Student: What is the target, and where is its site?

Tutor: It is a GNAT family N-acetyltransferase from Kribbella, possibly just one domain of the protein. The site is mainly a strand and the helix beside it. All structures and binding outcomes here are computed predictions, with nothing measured in an assay.

Student: The target's sequence is MHDGSPVGLIGYVDERPAAWCAVAPRTEYYAIVHSRALPIDEPDDESIWAINCLFVKSGYRGRGTTLPMVEAAVEYARGSGARMVEAYPVKAMPGDPGRGVLSTFLAAGFTVYGEERTTAKRNVVVRRSL

The starting design, an 83-residue minibinder, is SEQEVMRELIKSLGSRAMVFELVTKDVIPYFLRLSRREDGERAFRELMALKAAGKLPTAEIVIRISPSNPEARNVTVRVLRAQ

Predicted complex (target, then binder):
């Protein structure tokens, strides 16, 4: 994609790249905007940003890197003019943690959104107003 | 360059800081997480001093208390893209 390279953050632990995060306006994530299983409101609102992917190298997991990475992604969105950050974590393990785990986002100040309209089996929408 | 100044500061912080950089063709924001309040407040003062000395002329520097750990500080430095 012309703008198809992912926008993201690289996290460093002891000066080594250990983690990264995909974060951009939610409108850039087609699968999210057109989800039938998650309550995606205001799908054209460019001021809503999404954290779509979280990755931590296996040797660095369990070190508390994910939570600071979420906080950094929020600050990046804030500095770019976002008024809201959304994410789509798994509710609990076991599950695919590629979009993160709910407890991480709750600790980062996100709240569950639209759970009563959520038909996804393992994931929920969380939001944090900026 | 402001990027070189930031690199030198980050090096001086060593393991005290977890660093996040934007991965794009334009590297503008730096996000420094300091797990100890004293380290975060010192880093912020050092950044403000560098700005006052003209070494970070375009930088916007913000310090916030981490919502996940009240002893941690999130220091963001946003450098404007060169015109």
């Amino acid at each position: 994609m012309h703008d198809g390279s992912p926008v993201g953050l690289i996290g460093y632990v002891d000066e080594r790249p250990a983690a990264w995060c995909a974060v951009a306006p939610r409108t850039e994530y087609y699968a999210i905007v057109h989800s039938r299983a998650l309550p995606i409101d205001e799908p054209d609102d460019e001021s809503i940003w999404a954290i779509n992917c979280l990755f931590v190298k296996s040797g660095y997991r369990g070190r508390g890197t994910t939570l600071p990475m979420v906080e950094a992604a929020v600050e990046y969105a804030r500095g770019s003019g976002a008024r809201m950050v959304e994410a789509y974590p798994v509710k609990a393990m076991p599950g695919d943690p590629g979009r993160g785990v709910l407890s991480t986002f709750l600790a980062a100040g996100f709240t569950v959104y639209g759970e009563e309209r959520t038909t996804a089996k393992r994931n929920v929408v969380v939001r944090r107003s900026l | 360059s402001e990027q070189e100044v930031m690199r030198e500061l980050i090096k001086s912080l060593g393991s005290r800081a977890m660093v996040f950089e934007l991965v794009t063709k334009d590297v503008i924001p730096y996000f420094l997480r300091l797990s100890r309040r004293e380290d975060g407040e010192r880093a912020f003062r050092e950044l403000m001093a560098l700005k006052a000395a003209g070494k970070l002329p375009t930088a916007e520097i913000v310090i916030r208390i981490s919502p996940s750990n009240p002893e941690a500080r999130n220091v963001t430095v946003r450098v404007l893209r060169a015109q």

What does L9F/R78E do to this binder?

Tutor: Leu9 is in the binder's first helix and Arg78 in its fourth strand. The starting design cannot be placed reliably on the target, so neither has known partners. With both changes, predicted binding is reduced. The placement stays uncertain, leaving no contacts to explain why.

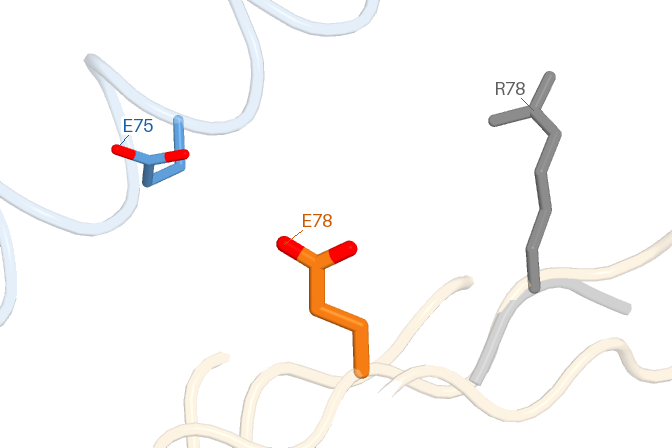
R78E near target Glu75, with the old binder overlaid on the new pose, the old side chain gray, the new one orange and target residues blue. Each close-up shows one of several predicted models, with close polar atoms joined by dashes; a bond that most other predictions lack is treated as absent in the text.

Student: What about S68E/R78L?

Tutor: Binder Ser68 lies in a loop and, like Arg78, has no assignable contacts. This pair is predicted to diminish binding. Both changes make the binder more negative, but without a dependable pose I cannot tie the loss to charge.

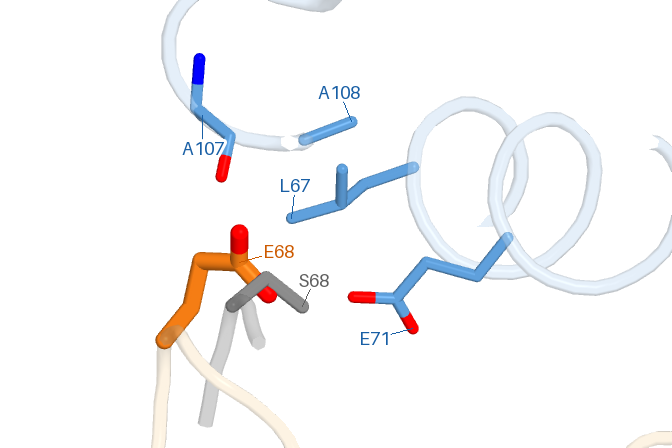
S68E with target Leu67, Glu71, Ala107 and Ala108.

Student: And K11R, in the first helix?

Tutor: What binder Lys11 touches is unknown. Predicted binding is essentially unchanged, and the pose remains unresolved. Arginine preserves the positive charge, which may be why little happens.

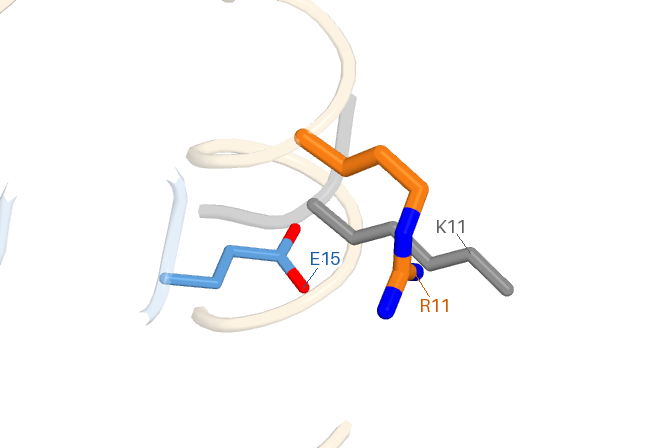
K11R with target Glu15.

Student: How does F20H/R78T fare?

Tutor: Phe20 sits on the binder's first strand, and neither it nor Arg78 has established partners. Predicted binding is reduced. Histidine offers a more polar ring and threonine removes a charge, but the complex is too uncertain to blame either.

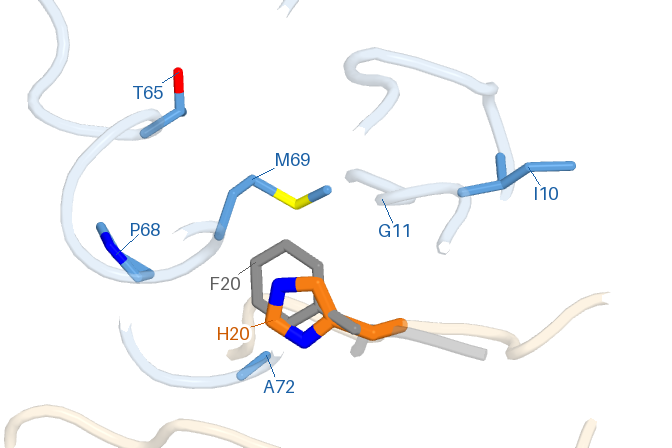
F20H with target Ile10, Gly11, Thr65, Pro68, Met69 and Ala72.

Student: What happens with N74S?

Tutor: Asn74, on the binder's fourth strand, also lacks defined contacts. The change is predicted to diminish binding. Serine can still hydrogen bond, though with less reach, and no reliable pose shows whether that matters.

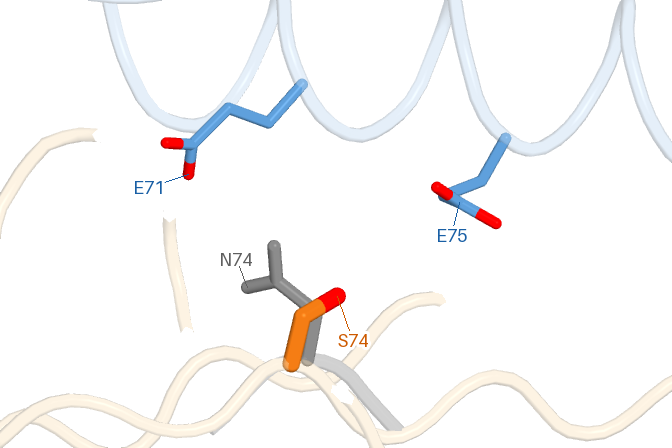
N74S with target Glu71 and Glu75.

Student: Suppose the design carries S66L.

Tutor: Ser66 is a binder loop residue with unknown partners. With leucine there, predicted binding is reduced. A small hydroxyl gives way to a bulky hydrophobic group, but the docking remains too doubtful to supply a cause.

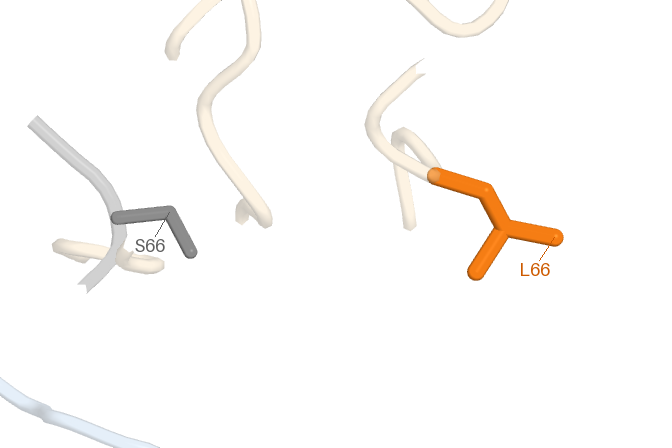
S66L, with the old binder overlaid on the new pose and no target residue near enough to draw.

Student: And P67V/R78F?

Tutor: Binder Pro67 belongs to that same loop, and neither it nor Arg78 can be matched to target residues. The pair is predicted to diminish binding, again without a settled pose. Every design replacing Arg78 so far has lost ground, but each carries another change, so its role is unresolved.

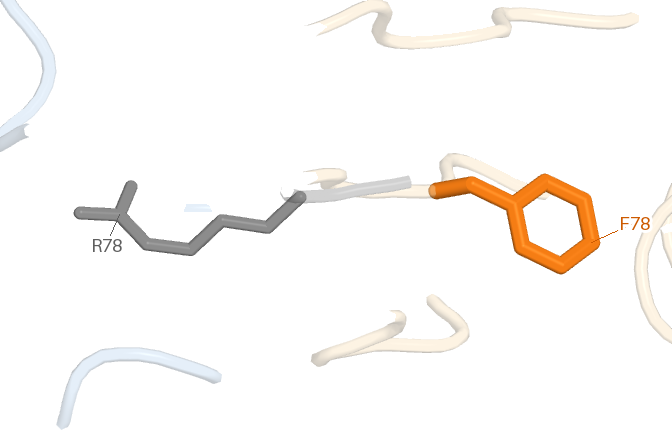
R78F, with the old binder overlaid on the new pose and no target residue near enough to draw.

Student: What does F31N do?

Tutor: Phe31 is on the binder's second strand, its contacts undetermined. Predicted binding is reduced. The placement is still unclear, though a small amide could plausibly fail to replace the packing of an aromatic ring.

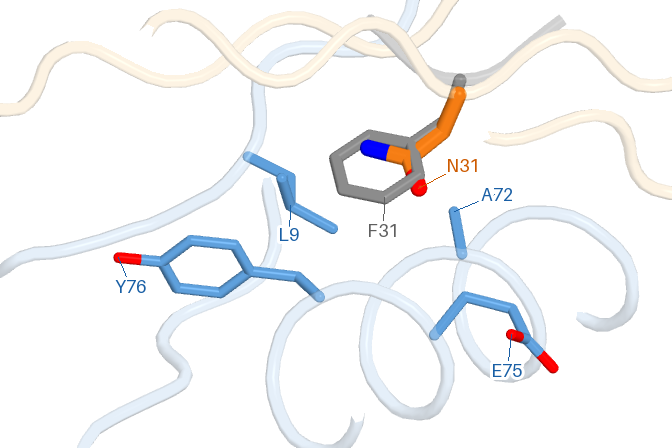
F31N with target Leu9, Ala72, Glu75 and Tyr76.

Student: How about E21D/S68D?

Tutor: Neither Glu21, on the binder's first strand, nor Ser68 has identifiable partners. Putting aspartate at both is predicted to diminish binding, and no trustworthy contacts explain it. The starting sequence is still the working design.

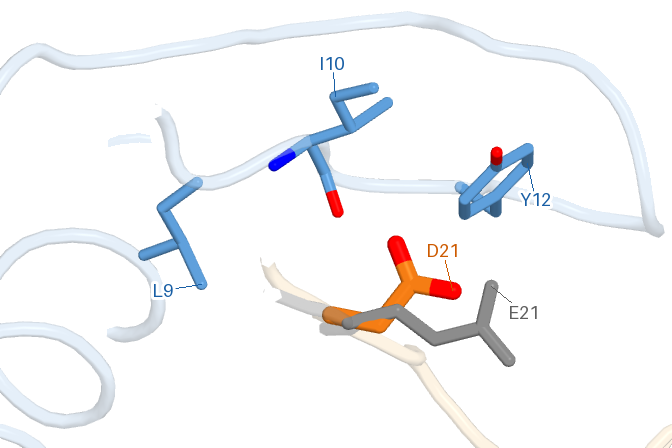
E21D with target Leu9, Ile10 and Tyr12.

Student: What comes of A53S?

Tutor: Ala53 lies in the binder's second helix, with no known partners. Predicted binding is improved, and this becomes the working design. The binder now has a pose from which contacts can be read, yet Ser53 makes no consistent contact with the target. Any effect is presumably indirect.

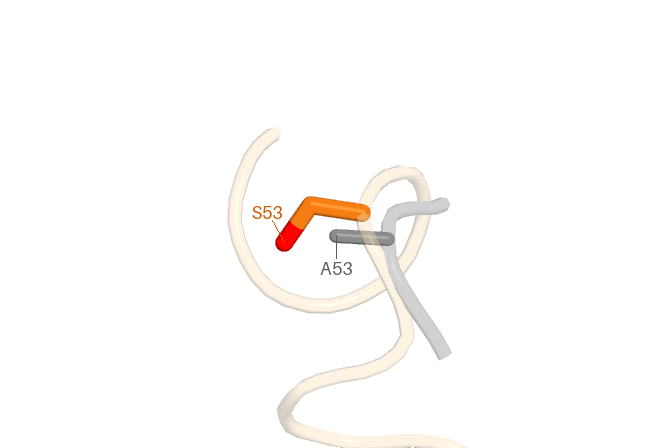
A53S, with no target residue near enough to draw.

Student: What does K11R do in this background?

Tutor: Binder Lys11 has no regular contact with the target here. With arginine, predicted binding is reduced, so the change is dropped. Arg11 grazes target Glu15, while binder Phe20 loses its packing against target Thr65. That loss may outweigh a glancing encounter between opposite charges.

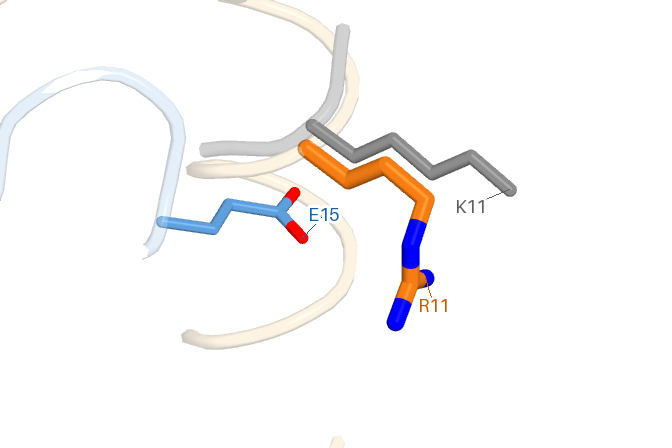
K11R with target Glu15.

Student: And L22A/R81K?

Tutor: Leu22, on the binder's first strand, rests against target Leu9 and Tyr76. Arg81 is in a loop, without lasting target contacts. The pair is predicted to boost binding greatly, and joins A53S in the working design.

Ala22 keeps only Tyr76, and Lys81 remains out of contact. Binder Phe31 trades target Glu71 for Leu9 and Tyr76, while binder Thr76 leaves target Glu75. The smaller residue at 22 may let the Phe31 ring settle onto a hydrophobic patch, although the two changes are never tested separately.

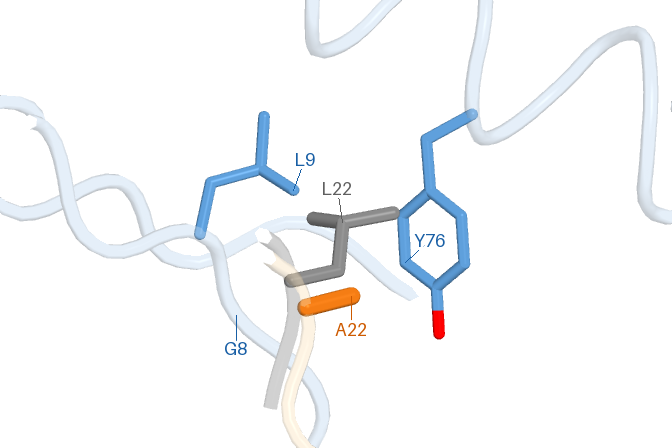
L22A with target Gly8, Leu9 and Tyr76.

Student: How does K11R behave on top of those changes?

Tutor: Binder Lys11 now brushes target Glu15. The swap is predicted to diminish binding, so lysine stays. Arginine touches Glu15 just as lightly, and the contacts do not account for the difference.

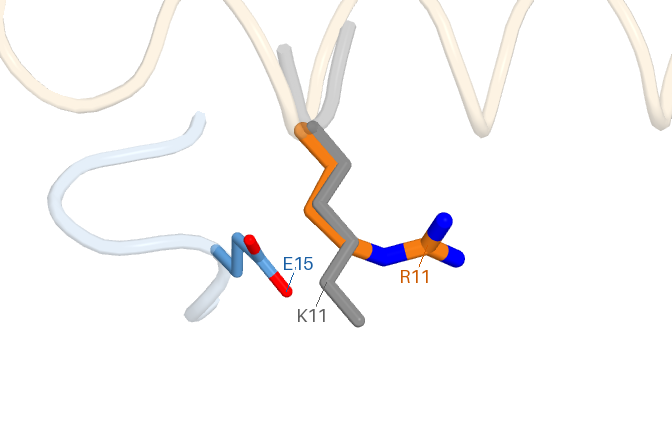
K11R with target Glu15.

Student: What about K11E/A22V?

Tutor: Binder Lys11 skims target Glu15, and Ala22 lies against target Tyr76. Predicted binding is sharply reduced. Glu11 still skims Glu15, now with a matching charge, and Val22 reaches target Leu9 as well as Tyr76. Repulsion, crowding by the branched valine, or both could be responsible.

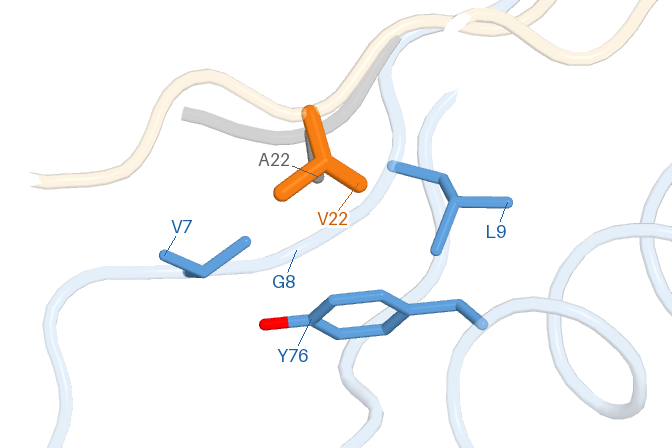
A22V with target Val7, Gly8, Leu9 and Tyr76.

Student: And S15G?

Tutor: Ser15, in a binder loop, makes only faint contact with target Asp14. Predicted binding is about the same, and the working design keeps its serine. Glycine loses that contact, which suggests it contributes little.

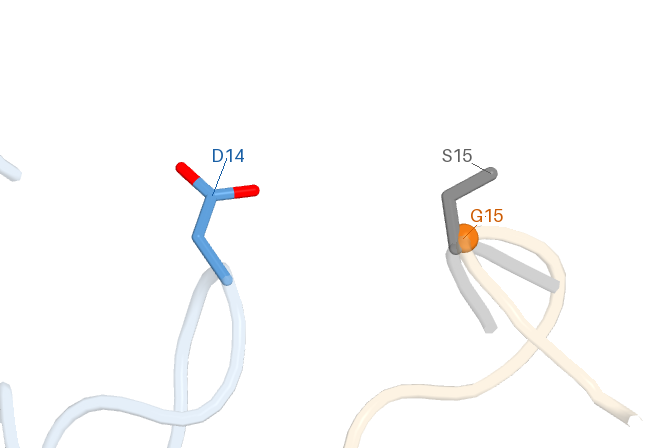
S15G with target Asp14.

Student: What happens with A22Y/A82P?

Tutor: Binder Ala22 touches target Tyr76, while Ala82, in the tail, has no stable partner. These changes are predicted to diminish binding substantially. Tyr22 spreads over target Val7, Gly8, Leu9, Val23 and Tyr76 and hydrogen bonds to the Val23 backbone. Pro82 gains no steady contact.

Meanwhile binder Phe31 leaves Leu9 and Tyr76 for Glu71, and binder Thr76 returns to Glu75, as in the Leu22 design. Tyrosine probably displaces Phe31, at a cost its own contacts cannot repay, though the proline may contribute too.

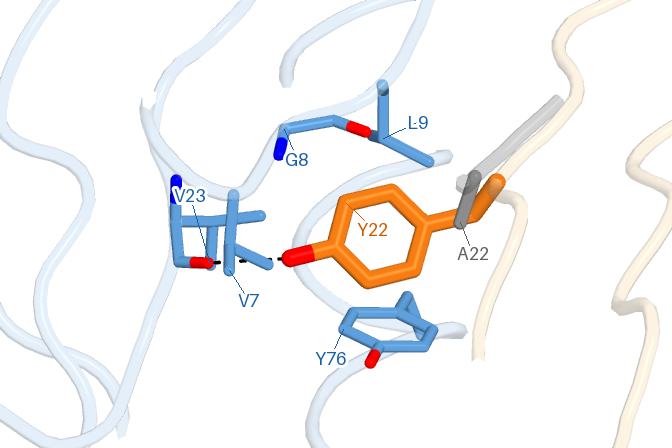
A22Y with target Val7, Gly8, Leu9, Val23 and Tyr76.

Student: How does A22P/E41D fare?

Tutor: Binder Ala22 again starts against target Tyr76, and Glu41, in the second helix, has no persistent target contact. Predicted binding is greatly reduced. Pro22 touches target Leu9 and Tyr76, while Asp41 stays out of contact. Proline lacks a backbone amide hydrogen and may distort the strand, but aspartate could also weaken the helix.

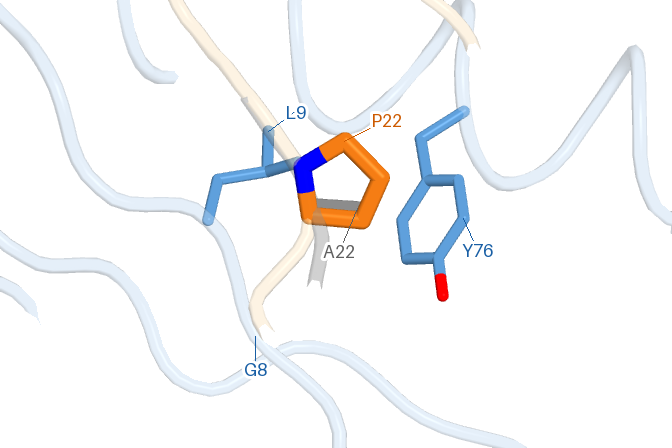
A22P with target Gly8, Leu9 and Tyr76.

Student: Which design comes out best overall?

Tutor: The one carrying L22A/A53S/R81K. Its predicted binding is greatly improved over the start, and its interface is modelled with confidence. Its sequence is SEQEVMRELIKSLGSRAMVFEAVTKDVIPYFLRLSRREDGERAFRELMALKASGKLPTAEIVIRISPSNPEARNVTVRVLKAQ

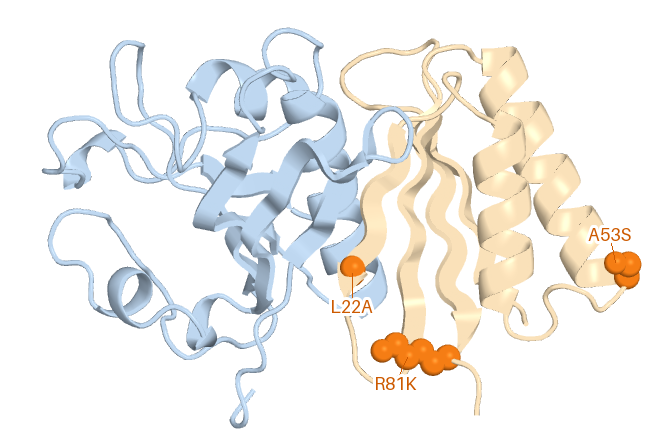
The whole final complex, with the target pale blue, the binder pale orange and the side chains that differ from the start as orange spheres.

Student: So what does this target want from a binder?

Tutor: The predictions favor a strand paired with the target's own, with hydrophobic side chains covering the adjacent helix. Binder Val19 and Glu21 form backbone hydrogen bonds with target Tyr12 and Ile10, respectively. Binder Phe20 lies over target Gly11, Thr65, Pro68, Met69 and Ala72, with binder Met18 also covering Thr65 and Pro68. Binder Phe31 meets target Leu9, Ala72, Glu75 and Tyr76, and binder Ala22, Thr24 and Pro29 gather around that tyrosine.

The helix's acidic residues take positive or hydrogen-bonding partners. Binder Arg33 forms a salt bridge with target Glu71, which also accepts hydrogen bonds from binder Ser66, Ser68 and Asn74. Binder Arg64 pairs with target Glu75, despite lying near the like charge of target Arg78. Binder Pro67 and Ser68 extend the interface to target Ala108 and Ala107.

Student: And what should a designer avoid?

Tutor: The predictions favor keeping binder position 22 small. Designs with leucine, valine, tyrosine or proline there all fare much worse than the alanine design, though each differs at another position too. They also favor lysine over arginine at binder position 11. More tentatively, since those comparisons lack a reliable pose, they argue against polar replacements for binder Phe20 and Phe31, and against replacing the hydrogen bond donors around target Glu71.